# A nanobody against the MpsC domain protein of Stanieria: a design review

Target, an MpsC domain-containing protein from Stanieria (possibly one domain of it): MSNQSINKKALEDILSPKIKSIYKNQLKHQLDNISYYLFERTLIVILEGTVTAPEKILNNHQKICLAKQVRKVIDNAIQPQIRSIIEEAMNVKVIDFLCDTTLESNCTSAIVIFERQKPLNSSI

Starting design, a nanobody of 120 residues: QVQLQESGGGLVQAGGSLRLSCAASGRLSSRYAMAWFRQTPGKEREFVAAIYLSNSRTLYADSVKGRLTISRGNAKNTVSLQMNVLKPDDTAVYYCAAIIFGSDRGPDYWGQGTQVTVSS

Modelled complex:
Amino acid sequence: MSNQSINKKALEDILSPKIKSIYKNQLKHQLDNISYYLFERTLIVILEGTVTAPEKILNNHQKICLAKQVRKVIDNAIQPQIRSIIEEAMNVKVIDFLCDTTLESNCTSAIVIFERQKPLNSSI
Amino acid sequence: QVQLQESGGGLVQAGGSLRLSCAASGRLSSRYAMAWFRQTPGKEREFVAAIYLSNSRTLYADSVKGRLTISRGNAKNTVSLQMNVLKPDDTAVYYCAAIIFGSDRGPDYWGQGTQVTVSS
């Protein structure tokens, strides 16, 4: 069993319930799926099903600009909480957090960059 | 090279308690966490709890919140998992691990596992 497979599963078990809880408690909204991809100092998080029913109503009634404004407010309110959950679970500092939502795909994508850590000391 | 050895598994009635221990031989960088995972037949291993060696911060899977407690032992490089109010669903092989969460930098270490069986 590979090192990446185990770490990825552990992050899913720790992170997904906490992230889902944010959407459920604050937006009364259920996410469809959360995917994690980890490489070096980069974690990619893909949240499927993030667009809420009010946003869909706005979009269906030709209020696309308002739907995007609502989305921006939601993302700004939730991003710091997701960042904090990740920093705590991985015990590292996040130096960059890039997040955006596409209403059309109903998907929020985050790219998380971690602070460079000192190498494990393998000398001596 | 680090070797992990679990102890404390066994058979217990529902509602009972068990205390698992894991001792590491050798030296671990403070970047490691010591963790417990569990596995039931036919399912993937699932995370249970972890404690970071650098600051003793603990993490728990939501499924075990409030019933299981991970702590550092008095002996160097020892961790314990106190398991209370056990349910038949807690039946699994419990593995001790030393890993660095979210980073691919460094080898994982695993114990051989200890069976916990909770009878109704």
């Amino acid at each position: 069993m590979s090192n990446q497979s185990i770490n990825k599963k552990a992050l899913e078990d720790i992170l997904s319930p906490k992230i889902k809880s944010i959407y459920k408690n604050q937006l009364k909204h259920q996410l469809d799926n959360i995917s994690y991809y980890l490489f070096e100092r980069t974690l990619i998080v893909i949240l499927e099903g993030t667009v809420t029913a009010p946003e869909k109503i706005l979009n269906n009634h030709q209020k696309i600009c308002l739907a995007k404004q609502v989305r921006k407010v939601i993302d700004n309110a939730i991003q710091p909480q997701i960042r904090s959950i990740i920093e705590e679970a991985m015990n590292v500092k996040v130096i960059d957090f890039l997040c955006d939502t596409t209403l059309e795909s109903n998907c929020t994508s985050a790219i998380v960059i971690f602070e460079r850590q000192k190498p494990l000391n393998s000398s001596i | 090279q680090v070797q992990l050895q679990e102890s404390g598994g066994g058979l217990v009635q529902a509602g009972g308690s068990l205390r698992l221990s894991c001792a590491a031989s050798g030296r671990l960088s403070s970047r490691y966490a010591m963790a417990w995972f569990r596995q039931t037949p036919g399912k993937e291993r699932e995370f249970v709890a972890a404690i970071y060696l650098s600051n003793s911060r603990t993490l728990y899977a939501d499924s075990v919140k409030g019933r299981l407690t991970i702590s550092r032992g008095n002996a160097k490089n020892t961790v314990s998992l106190q398991m209370n109010v056990l349910k038949p669903d807690d039946t699994a092989v419990y593995y001790c691990a030393a890993i660095i969460f979210g980073s691919d930098r460094g080898p994982d270490y695993w114990g051989q596992g200890t069976q916990v069986t909770v009878s109704s």

Every structure and every outcome described here was computed by a prediction model; none was measured. Residues are numbered sequentially along each chain shown, not by an antibody scheme.

## The site

The starting nanobody was modelled against the target's N-terminal helix, a nearby stretch around Glu88 to Asn91, and the C-terminal segment around Gln117 to Leu120. Its first loop placed Arg31 on that C-terminal segment. Its second loop used Tyr52, Ser54, Asn55, Arg57 and Leu59 along Glu88 to Asn91. Its third loop lay over the helix and reached Glu40 through Arg105, while framework residues Phe37 and Phe47 rested on the helix's greasy face.

Each design below was compared with the reference, meaning the best design up to that point.

## First loop: position 32

The first design carried Tyr32Val, in the binder's first loop. Predicted binding was much weaker, and the reference stayed as it was. Tyr32 had made only marginal contact with target Leu120, and with valine the model no longer placed the binder confidently. So small a contact does not explain so large a fall.

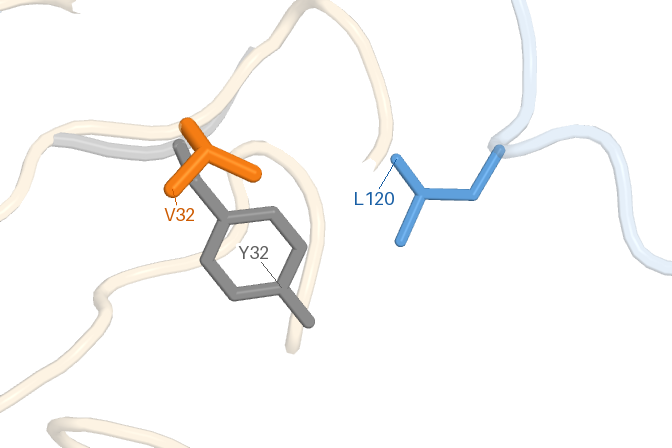
Tyr32Val near target Leu120, with the variant laid onto the earlier design's pose: old side chain gray, new one orange, target residue blue. Each close-up shows one of several predicted models, with close polar atoms joined by dashes; a bond that most other predictions lack is treated as absent in the text.

## Third loop: positions 102 and 100

Gly102Val came next, in the middle of the third loop. The modelled interface improved, and valine was carried forward. Glycine had only brushed target residues Asn7, Leu11, Leu38 and Met90; Val102 settled against Met90, Val92 and Phe114. The likely reason is that a greasy side chain now filled a greasy pocket where there had been none. The gain came despite the loss of a hydrogen bond between binder Arg31 and target Gln117.

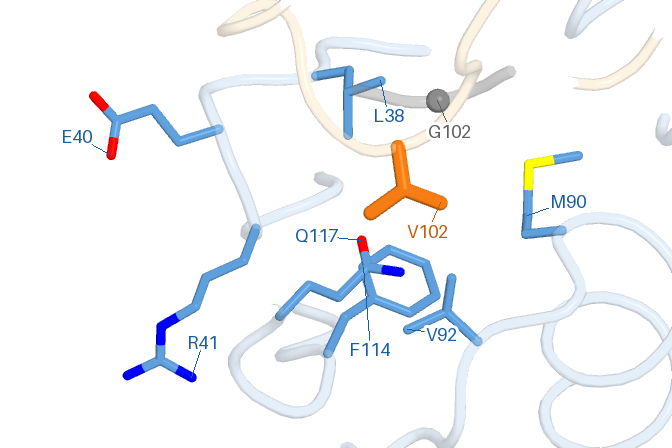
Gly102Val with target residues Leu38, Glu40, Arg41, Met90, Val92, Phe114 and Gln117.

Two neighboring changes tested position 100. With Ile100Ser, the design was inferior to the reference by the score and was set aside. Ile100 had packed against target Leu120, and serine held no steady contact there, probably because it is small and polar. Phe101 picked up Leu11 and Val102 picked up Arg41, but Phe47 lost Ala10 and Tyr52 lost a hydrogen bond to the backbone of Met90.

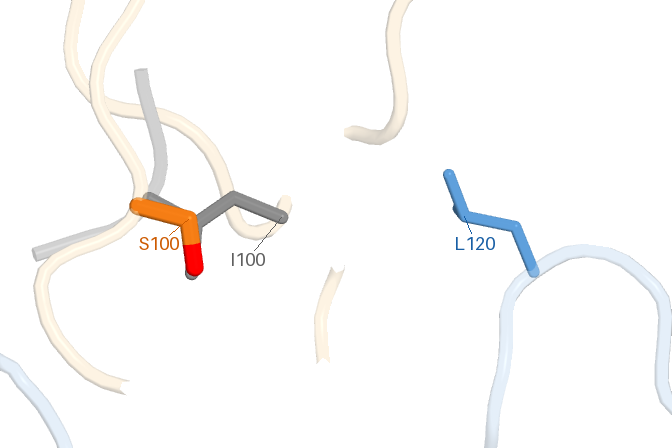
Ile100Ser beside target Leu120.

With Ile100Val, the score was about level with the reference, which was kept. Valine still packed against Leu120, which fits the idea that this spot asks for a greasy side chain and tolerates a slightly smaller one. Phe47 again lost its contact with Ala10, so that loss alone need not be costly.

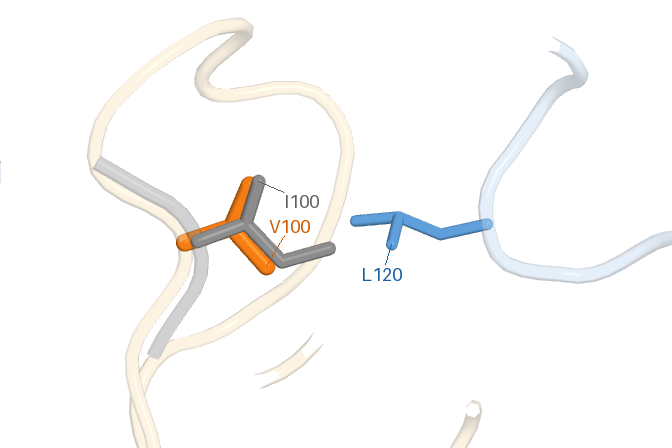
Ile100Val beside target Leu120.

## Second loop with the end of the third: positions 52, 57, 107 and 108

Tyr52Arg/Asp108Glu changed one residue in each loop. Predicted affinity fell sharply, and neither change was kept. In the reference, Tyr52 packed on target Met90 and Asn91 and its side chain hydrogen-bonded to the backbone of Ala89 and Met90, whereas Asp108 only grazed Asn3 and Asn7. The new pose was not confident, so its contacts cannot be read. Losing the aromatic ring at 52 is a plausible cause, but the pair does not isolate it.

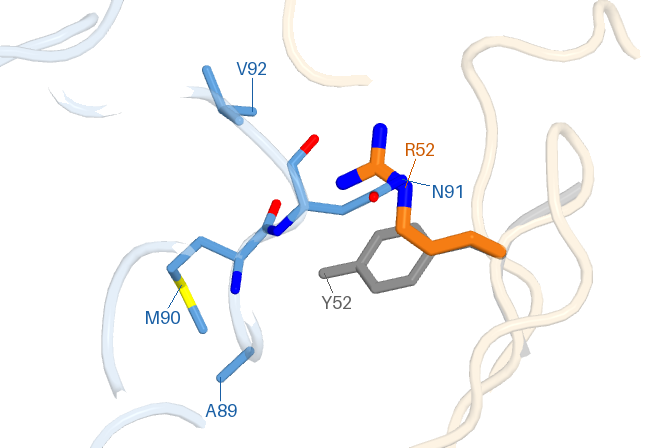
Tyr52Arg with target residues Ala89, Met90, Asn91 and Val92, the variant laid onto the earlier design's pose.

Arg57Ser/Asp108Ser followed. It scored far below the reference and was dropped. Arg57 had hydrogen-bonded to the backbone of target Glu88 and to Asn91; Ser57 held nothing steadily, presumably because it is too short. Ser108, by contrast, gained a hydrogen bond from its own backbone to Asn3. Elsewhere Arg45 found Met1, while Arg31 lost its packing on Gln117. The contacts point toward position 57, though the two changes were made together.

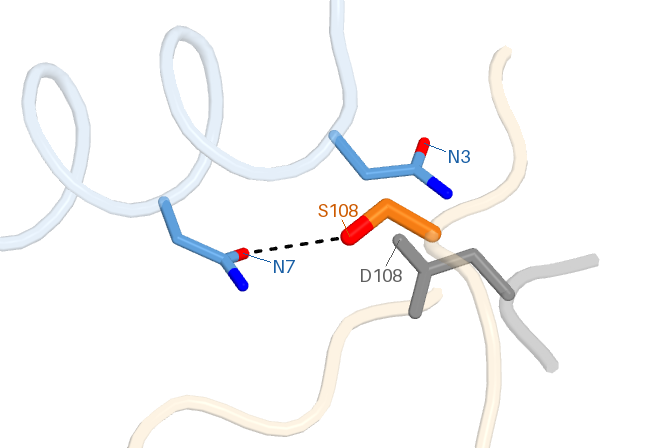
Asp108Ser with target residues Asn3 and Asn7.

Tyr52Lys/Pro107Tyr again paired the two loops. Predicted binding was much weaker, and the reference stood. Tyr52 gave up the same contacts with Ala89, Met90 and Asn91, while Pro107 had hardly met Leu120. No reliable pose emerged. Lysine, like arginine, lacks tyrosine's aromatic ring, which may matter here, but the new tyrosine at 107 could also have contributed.

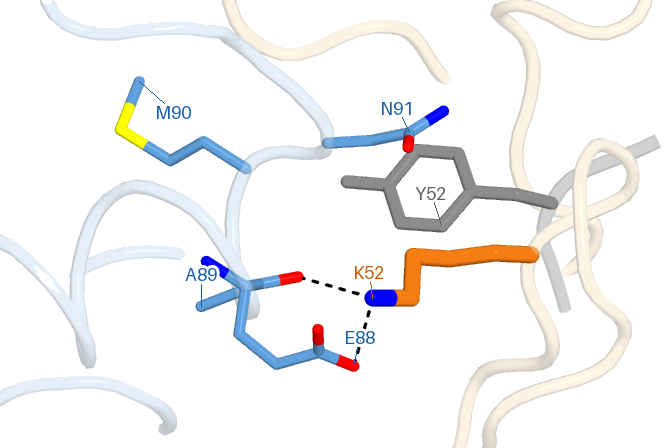
Tyr52Lys with target residues Glu88, Ala89, Met90 and Asn91.

## First loop: position 31

Arg31Asn altered the residue that met the target's C-terminal segment. The modelled interface deteriorated, and arginine was retained. Arg31 had packed on Gln117 and Leu120 and hydrogen-bonded to the backbone of Lys118; Asn31 made only fleeting contact with Gln117 and Lys118. The shorter side chain probably could not cover the same ground. Phe101 gained Leu11, but Asp62 lost Pro17.

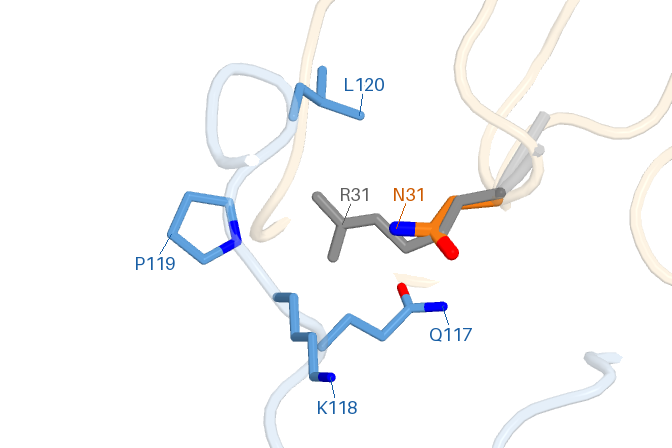
Arg31Asn with target residues Gln117, Lys118, Pro119 and Leu120.

Arg31Thr tested the same position. It scored far below the reference, so arginine stayed again. The model could not settle on a pose, and the fate of the individual contacts is unknown. Threonine is also much shorter than arginine and uncharged, in keeping with the idea that length matters here.

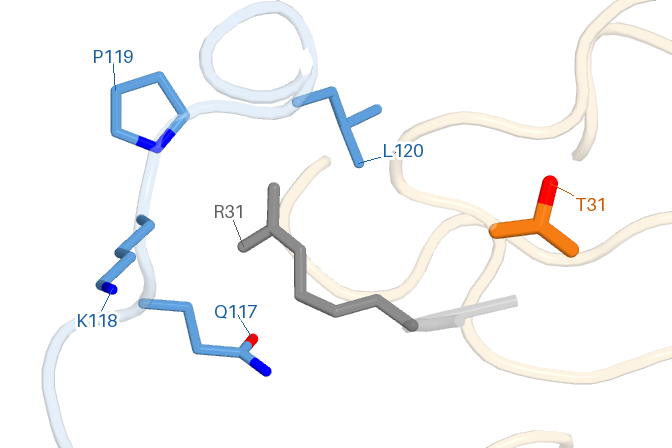
Arg31Thr with target residues Gln117, Lys118, Pro119 and Leu120, the variant laid onto the earlier design's pose.

## Positions 57 and 108 together

Arg57Lys/Asp108Gln returned to two positions already seen. The design was superior by the score, and both changes entered the reference. Lys57 kept the hydrogen bond to the backbone of target Glu88 and added packing and a salt bridge with that residue, although Arg57's bond to Asn91 was gone. Gln108 packed on Asn3 and hydrogen-bonded to Asn7, where aspartate had only grazed them. Ser103 gained a backbone hydrogen bond to Asn7, and Asp104 gained contacts with Phe39 and the backbone of Glu40; Phe47 lost Ala10. Better polar matches at both sites may explain the gain, but their shares cannot be separated.

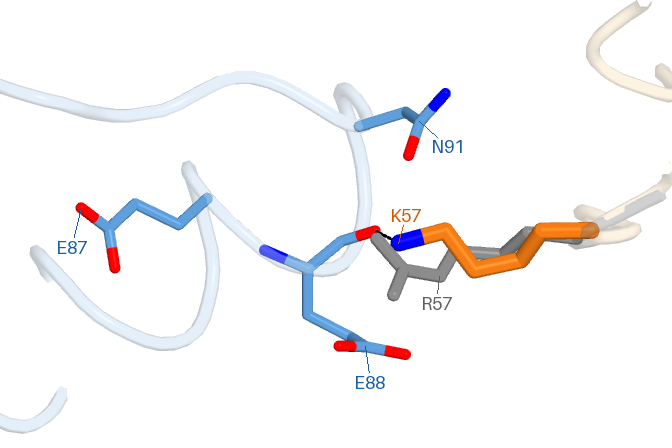
Arg57Lys with target residues Glu87, Glu88 and Asn91.

## Second loop: positions 52 and 59

Tyr52Ile/Leu59Tyr changed two residues of the second loop. Predicted affinity fell steeply, and the reference was unchanged. Tyr52 had held Ala89, Met90 and Asn91 as before, and Leu59 had packed on target Ile14 and Ala89. The model gave no trustworthy pose. Isoleucine is greasy but has neither ring nor hydroxyl, which may have hurt; the bulkier residue at 59 is an equally open explanation.

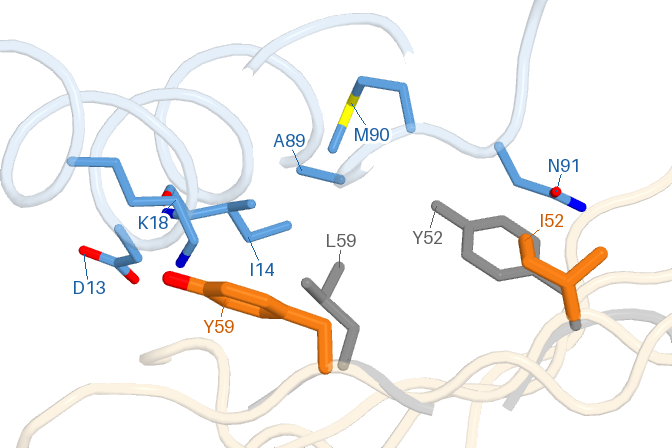
Tyr52Ile and Leu59Tyr with target residues Asp13, Ile14, Lys18, Ala89, Met90 and Asn91, the variant laid onto the earlier design's pose.

## Third loop: position 102 again

Val102Pro replaced the valine carried in the reference. Predicted binding was far weaker, and valine was kept. Proline packed on target Leu38 instead of Met90, Val92 and Phe114. Phe101 gained Leu11 and Met90, yet Leu59 lost Ile14 and Asp104 lost Phe39. Proline's rigid ring probably did not suit the pocket that valine had filled.

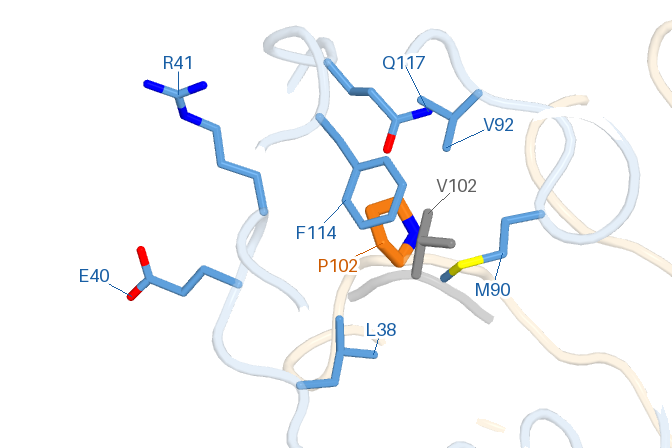
Val102Pro with target residues Leu38, Glu40, Arg41, Met90, Val92, Phe114 and Gln117.

## Second loop: position 59 alone

Leu59Val trimmed a greasy side chain slightly. The design scored above the reference and replaced it. Val59 kept target Ile14 but lost Ala89. Phe101 gained a backbone hydrogen bond to Asn7 and packing on Met90, while giving up Ile14; Tyr52 lost its bond to the backbone of Met90, and Lys57 lost its packing on Glu88. With contacts both won and lost, the cause is unclear; a smaller side chain may have let Phe101 resettle.

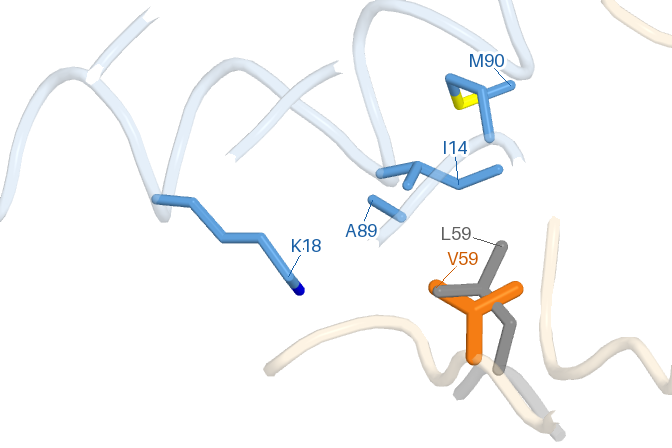
Leu59Val with target residues Ile14, Lys18, Ala89 and Met90.

## Third loop: positions 103 and 105

Ser103Asp put a negative charge in the third loop. Predicted affinity rose, and aspartate was carried forward. Its own contacts do not explain this: Ser103's backbone hydrogen bond to target Asn7 disappeared, and Asp103 merely skimmed Asn7 and Leu38. Elsewhere, Asp62 formed a salt bridge with Lys18, Phe101 regained Ile14 and Asp104 met Asn3, while Val59 lost Ile14 and Asp104 lost Phe39 and Glu40.

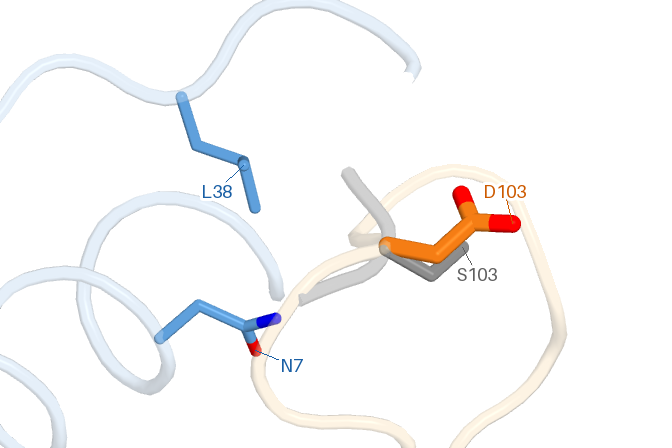
Ser103Asp with target residues Asn7 and Leu38.

Ser30His/Arg105Leu joined a first-loop change to one in the third. The design was inferior by the score, and the reference was retained. Neither Ser30 nor His30 touched the target steadily. Arg105 had packed on target Glu40 and formed a salt bridge with it; Leu105 kept only the packing, as an uncharged side chain must. Ile100 also lost a backbone hydrogen bond to Asn7, and Asp104 lost Asn3 and Asn7. The missing charge pair is the likelier cause, though His30 is not excluded.

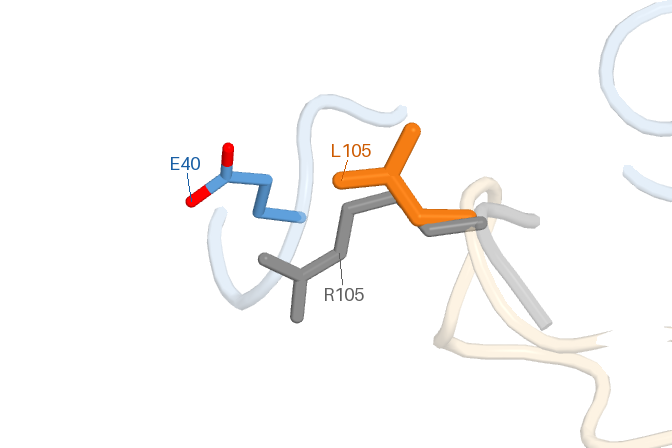
Arg105Leu beside target Glu40.

## The best design and what this target wants

The best design was the one that added Ser103Asp. It carried Arg57Lys, Leu59Val, Gly102Val, Ser103Asp and Asp108Gln, and its predicted binding was far stronger than the starting nanobody's.

Final design: QVQLQESGGGLVQAGGSLRLSCAASGRLSSRYAMAWFRQTPGKEREFVAAIYLSNSKTVYADSVKGRLTISRGNAKNTVSLQMNVLKPDDTAVYYCAAIIFVDDRGPQYWGQGTQVTVSS

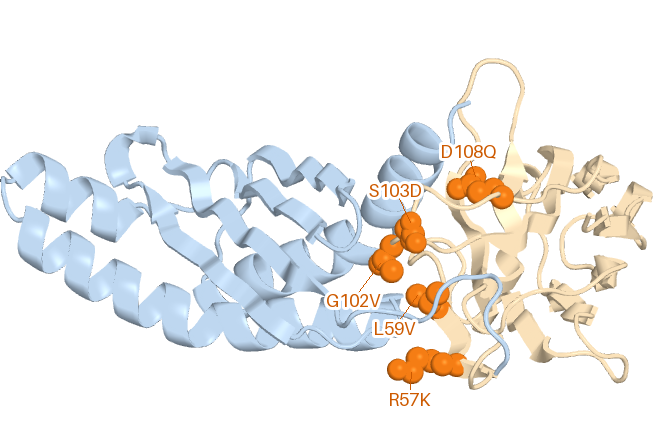
The whole final complex, target pale blue and binder pale orange, with the side chains that differ from the start as orange spheres.

The predictions favor a greasy third-loop core: valine at 102 against Met90, Val92 and Phe114, where glycine and proline scored lower, and isoleucine or valine at 100 against Leu120, where serine did not serve. At 59, valine was preferred to leucine.

Around that core they favor matched polar contacts. Arginine at 31 should stay, since asparagine and threonine both scored lower. Arginine at 105 suits Glu40, with the doubt left by its paired test. A long, positively charged side chain looks best at 57, and glutamine at 108 looks useful, but these two gained together; in the final model Lys57 rested on Asn91 rather than pairing with Glu88. Aspartate at 103 was favored for reasons its contacts do not show.

Tyrosine at 52 is best left alone: arginine, lysine and isoleucine all accompanied large predicted losses, although each came with a second change. Tyrosine at 32 also merits caution, despite its slight contact. In short, the predictions advise against short side chains at 31 and 57, polar ones at 100, and proline at 102.